Substitutions in a nanobody designed against RecX

The target was the regulatory protein RecX from Thermithiobacillus: MDEMDSPMDSSGGGGQSPPMTPAEARQRALGWLARREHSEQELRRKLARLDCPAPVIDAVAAELVAEGLLSDERFAEMLSRTRFGRGFGPARVRAELRQKGVDEDTIAAYAKLGQAQMLRQAREALKKRFGSLPARDLKGRAQRARFLAYKGFPADVIFRVLDADDGEGCD

The starting nanobody, numbered sequentially along its chain, was: QVQLQESGGGLVQPGGSLRLSCAASGSISNIFPIGWYRQAPGKQREPVAISFGPGYPMYAEPVKGRFTISRDNAQNKVYLQMNSLKPEDTAVYYCWLDGFFSEGDSWGQGTQVTVSS

Predicted starting complex, target first:
Amino acid sequence: MDEMDSPMDSSGGGGQSPPMTPAEARQRALGWLARREHSEQELRRKLARLDCPAPVIDAVAAELVAEGLLSDERFAEMLSRTRFGRGFGPARVRAELRQKGVDEDTIAAYAKLGQAQMLRQAREALKKRFGSLPARDLKGRAQRARFLAYKGFPADVIFRVLDADDGEGCD
Amino acid sequence: QVQLQESGGGLVQPGGSLRLSCAASGSISNIFPIGWYRQAPGKQREPVAISFGPGYPMYAEPVKGRFTISRDNAQNKVYLQMNSLKPEDTAVYYCWLDGFFSEGDSWGQGTQVTVSS
Repeated sequence: MDEMDSPMDSSGGGGQSPPMTPAEARQRALGWLARREHSEQELRRKLARLDCPAPVIDAVAAELVAEGLLSDERFAEMLSRTRFGRGFGPARVRAELRQKGVDEDTIAAYAKLGQAQMLRQAREALKKRFGSLPARDLKGRAQRARFLAYKGFPADVIFRVLDADDGEGCD
Repeated sequence: QVQLQESGGGLVQPGGSLRLSCAASGSISNIFPIGWYRQAPGKQREPVAISFGPGYPMYAEPVKGRFTISRDNAQNKVYLQMNSLKPEDTAVYYCWLDGFFSEGDSWGQGTQVTVSS
């Protein structure tokens, strides 16, 4: 069945090939790392999808970590910076790092954003999505709150932004 | 996934009171927004009361001063106290919580509230 036309990267073999050797696994991993940082778990999963034997995956990942070519810390820094730059809040970044297998100490060190920066980023995200007019009715406020929660901002930031943008409340 | 089950609906006379309860199958301690929607026959489902965080409730204008949302995190329950009920409050009431990231919203099955003489 060769109707699947989009192989992952330029891999040369199908599922019937001989088991991947350590040299082949290393060469594939170096190619991916040359394009961007990876978490250890992400790299392991990519090799597993190519049917790389688990002992080979273990050995190659350990090698690349020891050589400083594979680093959960650099991956966490890169992902956090990229996501914060795109307007996501820390809860979204922390969830994504957990999904990629980064440990909690590393997550705590990199997936953080100061209160002032959170407020600025949340306001900019609202402006891009909903324009400059605040919502005064429950439906509009709920929609905006759901959006900011989806972006990963905590409730106190969300509510502060929504109250500031609503203007003066009427009694 | 967190599953929601409403209770406490029924038939009540105008001016009466009901308390709706929503039991969650898992922890709701840090889930925001969370709240109540309603749907009258032939109308779209609309928000009634939403908690955006501790101390941050918001209410639809027709229910302000009459309805109060609250929650009990230890029992994983959300409540809607409905006082001074009017015939126009007749609807199916749904408990709702916002999903995290990839899973979408969670809705209960609904509980019927009928306000009639």

Structures and outcomes alike were predicted by computation, not measured in an assay.

The first design carried aspartate in place of Pro33, a CDR1 residue that grazed the target's Arg146 and Ala149. It was a poorer predicted binder than the starting nanobody, which remained the template, meaning the best design so far. No reliable binding mode emerged. Despite the nearby arginine, a carboxylate may have been costly to bury against this partly nonpolar surface.

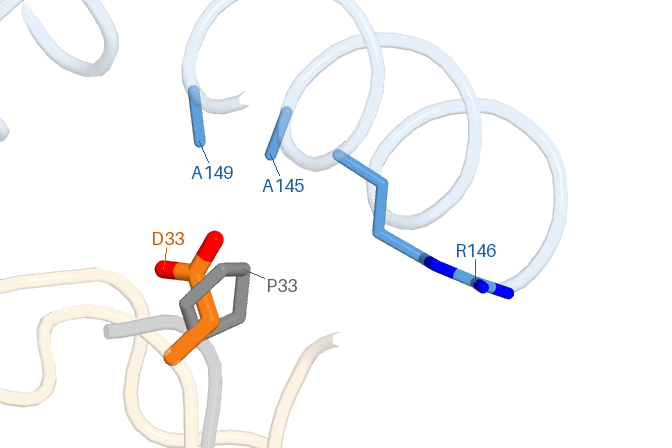
Aspartate (orange) in place of Pro33 (gray), laid onto the template's pose, with RecX Ala145, Arg146 and Ala149 (blue). Dashes in these pictures mark polar contacts in a single prediction; some don't hold up in repeat predictions, and the text doesn't count them.

Valine was next tried in place of Tyr56, which lay against the target's Phe159 from CDR2. The substitution was predicted to be damaging and was dropped. The nanobody could not be placed with confidence, possibly because a short, branched side chain could not reach across Phe159 as the tyrosine had.

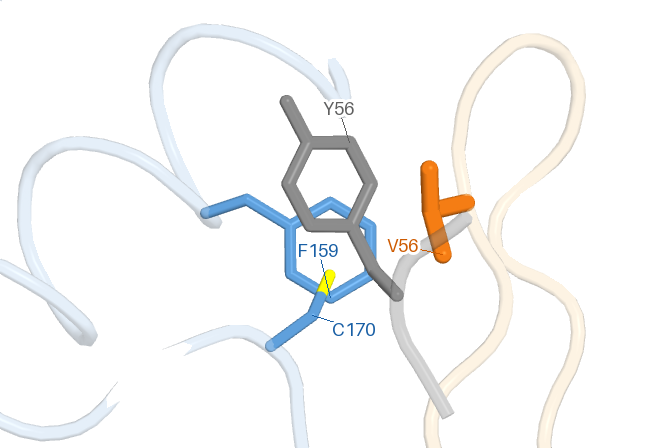
Valine in place of Tyr56, with RecX Phe159 and Cys170.

Another design combined phenylalanine in place of Ile50, threonine in place of Tyr56 and glycine in place of Asp98. Ile50 had brushed RecX Leu138 and Ala142, Tyr56 had covered its Phe159, and Asp98, in CDR3, had rested against its Arg146 in a salt bridge. Predicted binding was poorer, and the template stood. The modelled complex was uncertain, and no one substitution could be blamed.

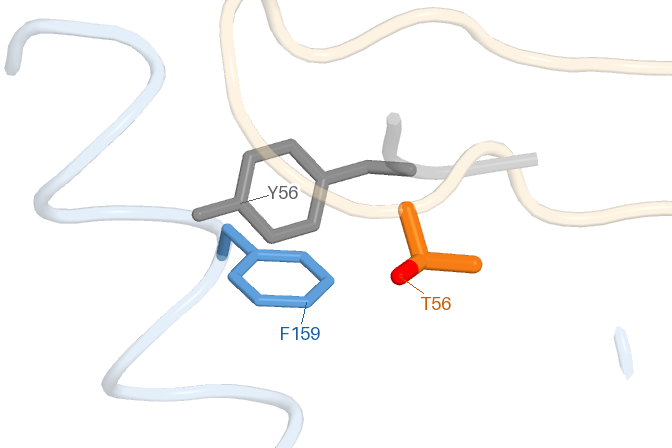
Threonine in place of Tyr56, with RecX Phe159.

CDR3 then received leucine in place of Glu103, which had no stable target contact, and glutamine in place of Asp105, which had formed a salt bridge with RecX Arg146. This design was a far better predicted binder and became the template. Leu103 still lacked a steady partner, and Gln105 only skimmed Arg146. That arginine gained contact with the nanobody's Phe52 and lost its packing against Asp98, although their salt bridge persisted. These contacts did not explain so large a gain, but the loop may have benefited from carrying less negative charge.

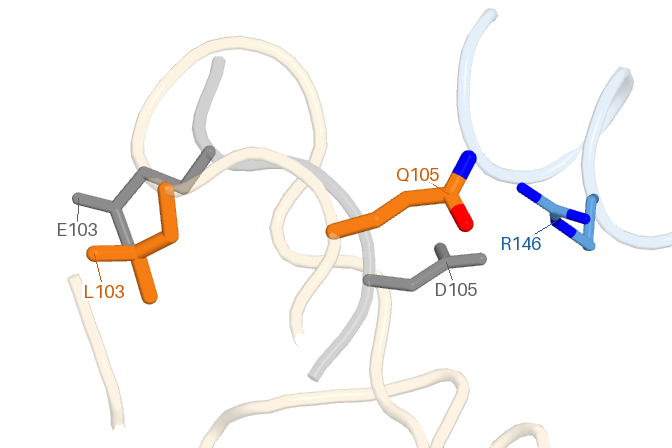
Leucine in place of Glu103 and glutamine in place of Asp105, with RecX Arg146.

In CDR2, aspartate was put in place of Phe52 and isoleucine in place of Tyr56. Phe52 had lain on the target's Ala142, Ala145, Arg146 and Phe159, and Tyr56 on its Ala155, Asp156 and Phe159. The pair was predicted to be severely damaging and was discarded. No dependable complex was obtained. Exchanging an aromatic ring for a charge on a largely hydrophobic patch was a plausible cause, though the isoleucine may have contributed.

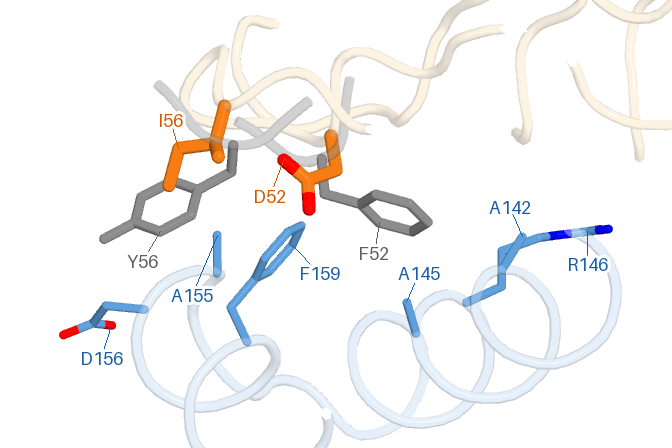
Aspartate in place of Phe52 and isoleucine in place of Tyr56, laid onto the template's pose, with RecX Ala142, Ala145, Arg146, Ala155, Asp156 and Phe159.

The next design had arginine in place of Tyr56, which had touched RecX Ala155, Asp156 and Phe159, and leucine in place of Phe101, a CDR3 residue that had touched RecX Ala95. It was a far poorer predicted binder, so the template was unchanged. Its position on the target was unresolved, leaving the loss of aromatic packing as only a tentative explanation.

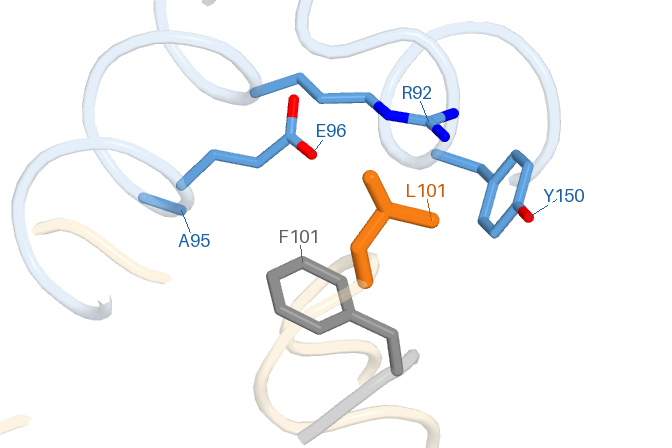
Leucine in place of Phe101, with RecX Arg92, Ala95, Glu96 and Tyr150.

Arginine in place of Tyr56 and leucine in place of Phe101 were then combined with serine in place of Asp98, the salt-bridge partner of RecX Arg146. The combination was predicted to be advantageous, and all three substitutions entered the template. The nanobody shifted on the target. Ser98 lay against Arg146, Leu101 met RecX Ala91 and Arg92 with a backbone hydrogen bond to the latter, and Arg56 just reached RecX Phe159. In CDR1, Phe32 gained the target's Ala155, and Pro33 its Ala145 and Arg146. Meanwhile, the nanobody's Phe52 left Arg146, and its Met58 and Ala60 left RecX Leu138. Only the serine distinguished this design from the preceding one, so it accounted for the reversal in this background. A small, neutral residue may have freed the loop to settle differently around Arg146.

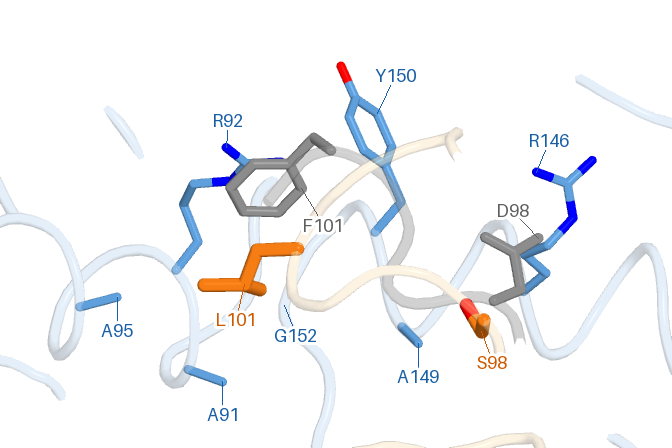
Leucine in place of Phe101 and serine in place of Asp98, with the earlier nanobody laid onto the new pose beside RecX Ala91, Arg92, Ala95, Arg146, Ala149, Tyr150 and Gly152.

Tyrosine in place of Phe52 was tested with methionine in place of Leu101. Phe52 had contacted the target's Arg141, Ala145 and Leu162, and Leu101 its Ala91 and Arg92. The result was a poorer predicted binder and was not kept. Tyr52 lay on RecX Ala145, Ile158 and Phe159, while Met101 kept the leucine's partners and added RecX Gly152 but lost the backbone hydrogen bond. Either that loss or a hydroxyl in nonpolar surroundings could have been responsible.

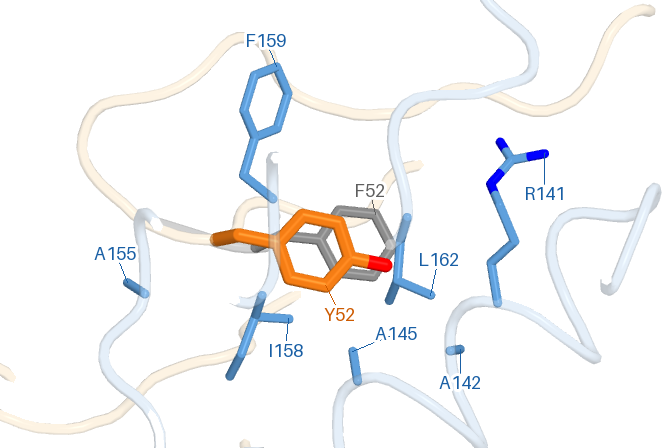
Tyrosine in place of Phe52, with RecX Arg141, Ala145, Ile158, Phe159 and Leu162 among the residues drawn.

Glycine was introduced in place of Pro33, which by then rested on RecX Ala145 and Arg146. Predicted to be advantageous, the substitution was carried forward. Gly33 made no lasting contact, but the nanobody's Phe32, Phe52 and Met58 gained the target's Ala145, Ala142 and Leu138, respectively, while its Ile50, Phe52 and Pro54 lost the target's Ala142, Leu162 and Ala155. Removing the rigid ring, without adding a charge as aspartate had, probably let nearby side chains settle more favorably.

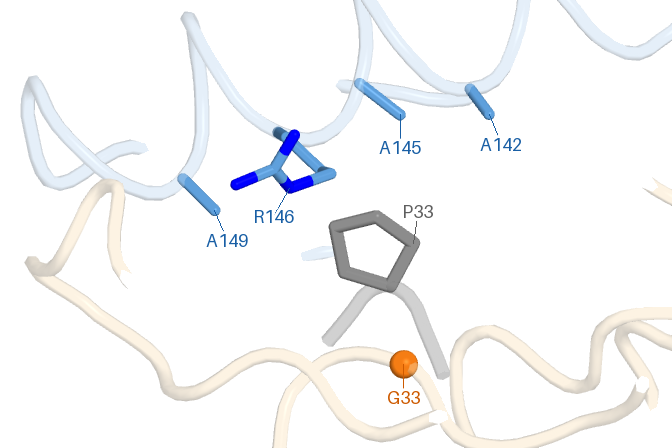
Glycine in place of Pro33, with RecX Ala142, Ala145, Arg146 and Ala149.

The following design had serine in place of Asn30, glutamate in place of Met58 and proline in place of Phe100, one in each CDR. Asn30 had no steady partner, Met58 had touched RecX Leu138, Arg141 and Phe159, and Phe100 had touched RecX Ala91, Ala149, Gly152 and Phe153. The set was predicted to be strongly damaging, and the template was retained. Glu58 formed a salt bridge with Arg141, and the nanobody's Gln44 hydrogen-bonded to RecX Lys139, but neither Ser30 nor Pro100 engaged the target. The new polar contacts apparently could not offset lost hydrophobic packing or a constrained CDR3 backbone.

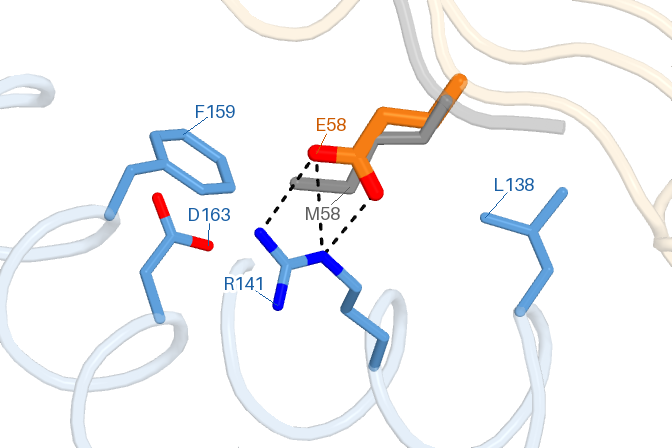
Glutamate in place of Met58, with RecX Leu138, Arg141, Phe159 and Asp163.

Phenylalanine in place of Ser98 was paired with glutamate in place of Gln105. Both old residues had lain against RecX Arg146, the serine also hydrogen-bonding to it. This was a much poorer predicted binder and was set aside. Phe98 met RecX Ala149, Glu105 formed a salt bridge with Arg146, and Leu101 reached RecX Ala95. However, the nanobody's Phe32, Ile50 and Phe52 lost the target's Ala145, Leu138 and Ala142, respectively. The bulky ring, the restored charge or both may have displaced the neighboring loops.

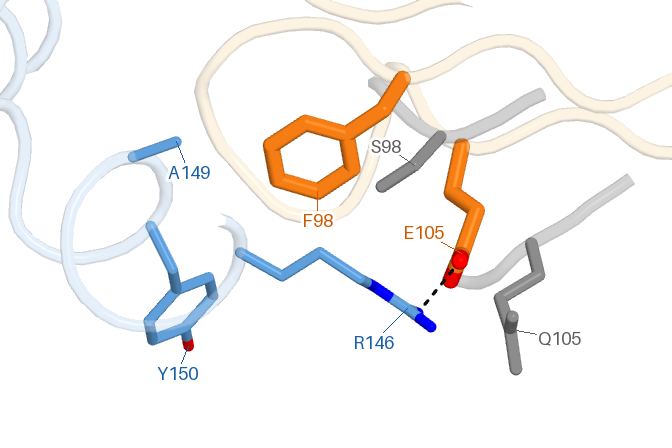
Phenylalanine in place of Ser98 and glutamate in place of Gln105, with RecX Arg146, Ala149 and Tyr150.

CDR3 was next given lysine in place of Gly99, which had no consistent target contact, and aspartate in place of Gly104, which had grazed RecX Arg146. The design was a better predicted binder and replaced the template. Neither position gained contacts. Ser98 lost its hydrogen bond to Arg146, and Phe100 parted from RecX Ala91 and Phe153. The contacts thus did not explain the improvement, though replacing two glycines might have steadied the loop.

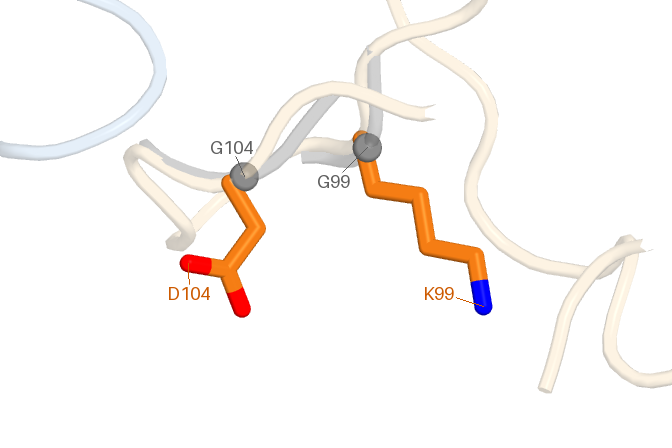
Lysine in place of Gly99 and aspartate in place of Gly104, with no RecX residue close enough to be drawn.

Glycine was tried in place of Pro54, a CDR2 residue then without a steady target contact. The substitution was predicted to be tolerated, with little change, and was not adopted. Gly54 also lacked a partner, suggesting that the interface depended little on this ring.

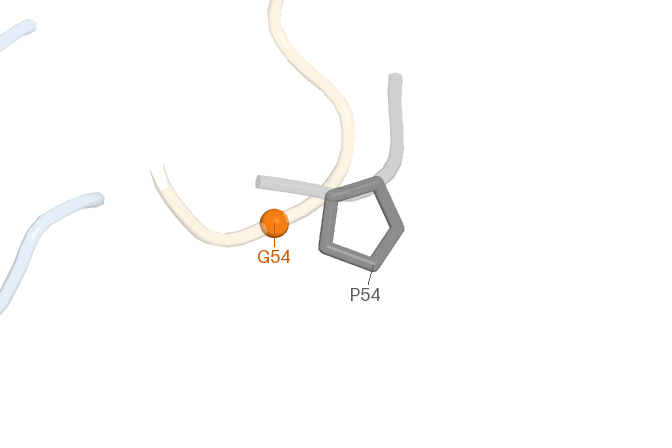
Glycine in place of Pro54, with the earlier nanobody laid onto the new pose and no RecX residue near enough to be drawn.

Glutamate in place of Met58, which had touched RecX Leu138, Arg141 and Phe159, was then examined alone. Predicted binding was about the same, and the template kept methionine. Glu58 formed a salt bridge with Arg141 but sat near the like-charged RecX Asp163. The nanobody's Arg56 also came close to Arg141, and its Phe52 lost RecX Ala145. Gains and costs seemingly cancelled. Although the template had since changed, this hinted that the glutamate was not the main liability when it accompanied Ser30 and Pro100.

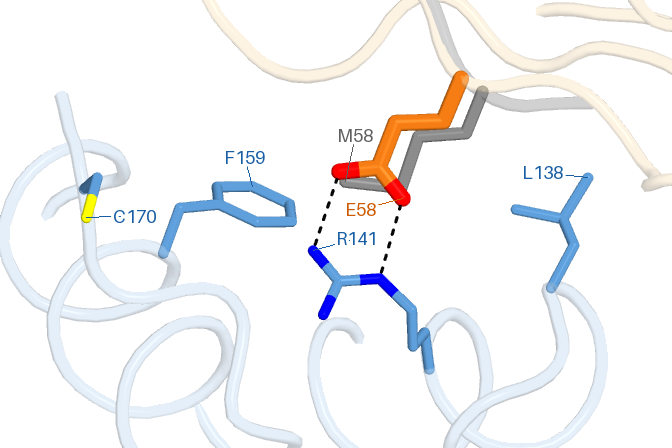
Glutamate in place of Met58, with RecX Leu138, Arg141, Phe159 and Cys170.

Arginine was put in place of Phe52, whose ring had covered the target's Ala142, Ala145 and Phe159. This was predicted to be highly damaging and was rejected. No trustworthy placement was found. As with aspartate earlier, a charged group probably suited this nonpolar patch poorly, and here no other substitution shared the blame.

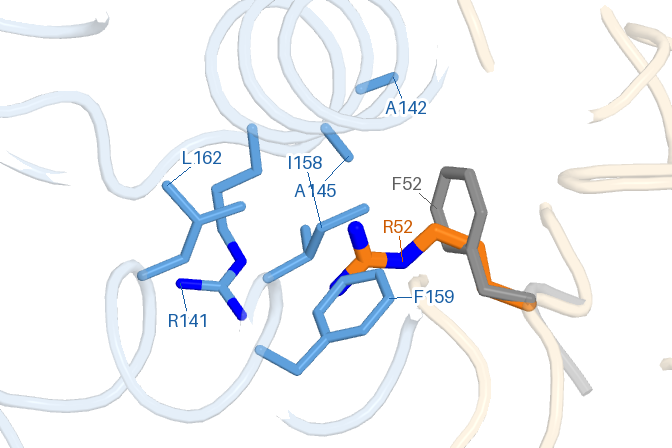
Arginine in place of Phe52, laid onto the template's pose, with RecX Arg141, Ala142, Ala145, Ile158, Phe159 and Leu162.

Proline in place of Phe100 was combined with isoleucine in place of Leu103. Phe100 had touched RecX Ala149, while Leu103 had come to lie on RecX Tyr150 with a backbone hydrogen bond to the target's Arg146. A poorer predicted binder resulted, leaving the template as it was. Ile103 preserved both interactions, but Pro100 scarcely reached Ala149, and Ser98 lost contact with Arg146. Proline was the likelier cause, although it was never tested alone.

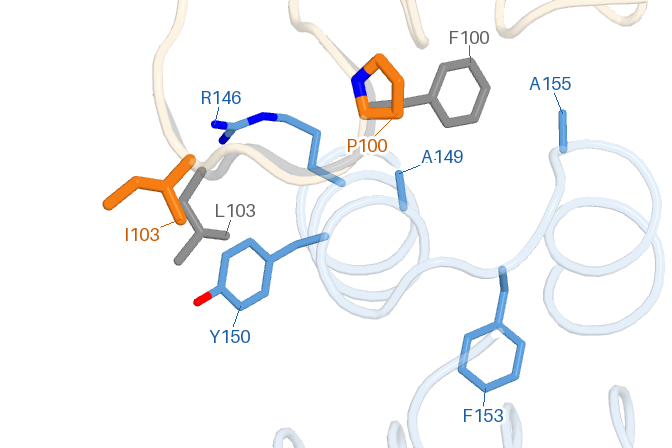
Proline in place of Phe100 and isoleucine in place of Leu103, with RecX Arg146, Ala149, Tyr150, Phe153 and Ala155.

A further design carried leucine in place of Phe32, tyrosine in place of Ser98 and phenylalanine in place of Leu101. Phe32 had spanned RecX Ala145, Arg146, Ala149, Ile158 and Phe159, and Ser98 had touched Arg146. Leu101 had contacted RecX Ala91 and Arg92 and shared a backbone-to-backbone hydrogen bond with Ala149. Together the substitutions were predicted to be severely damaging, and none was kept. The complex could not be modelled reliably. Reduced coverage at position 32 or crowding by the larger CDR3 residues may have contributed.

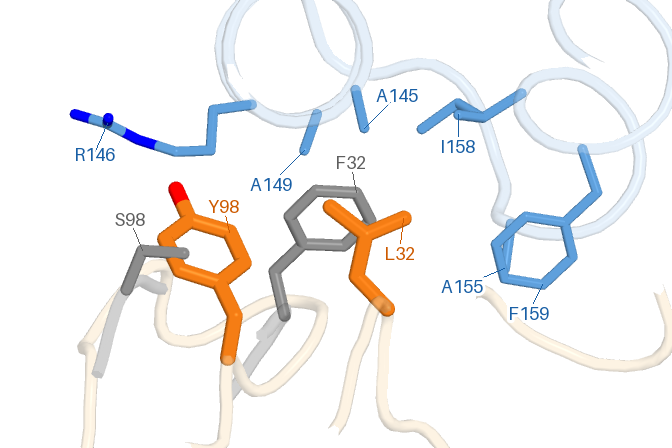
Leucine in place of Phe32 and tyrosine in place of Ser98, with RecX Ala145, Arg146, Ala149, Ala155, Ile158 and Phe159.

The best design overall was the template that acquired Lys99 and Asp104, having already gained Gly33, Arg56, Ser98, Leu101, Leu103 and Gln105. It was a far better predicted binder than the starting nanobody, and its interface was modelled with confidence.

Its sequence was: QVQLQESGGGLVQPGGSLRLSCAASGSISNIFGIGWYRQAPGKQREPVAISFGPGRPMYAEPVKGRFTISRDNAQNKVYLQMNSLKPEDTAVYYCWLSKFLSLDQSWGQGTQVTVSS

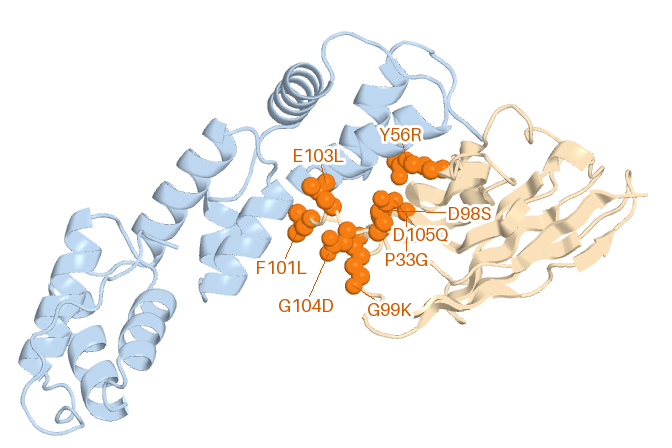
The final complex, with RecX in pale blue, the nanobody in pale orange and the side chains that differ from the start as orange spheres.

Overall, the predictions favored hydrophobic coverage of the RecX helices bearing Ala142, Ala145, Ala149 and Phe159. The nanobody's Phe32, Phe52 and Phe100 supplied aromatic rings there, aided by glycine at position 33, while its Pro47, Ile50 and Met58 covered RecX Leu138. At position 56, long side chains reached RecX Phe159, although arginine was favored only alongside Ser98. Around the target's Arg146, the preferred design used neutral residues instead of salt bridges: Trp96, a small serine at 98, Gln105 and Leu103, which also lay on RecX Tyr150. Leu101 extended the interface to RecX Ala91 and Arg92.

The predictions most clearly disfavored charge at nanobody position 52, aspartate at 33 and valine at 56. Large aromatic residues at 98 and proline at 100 also appeared best avoided, although each was tested only alongside other substitutions.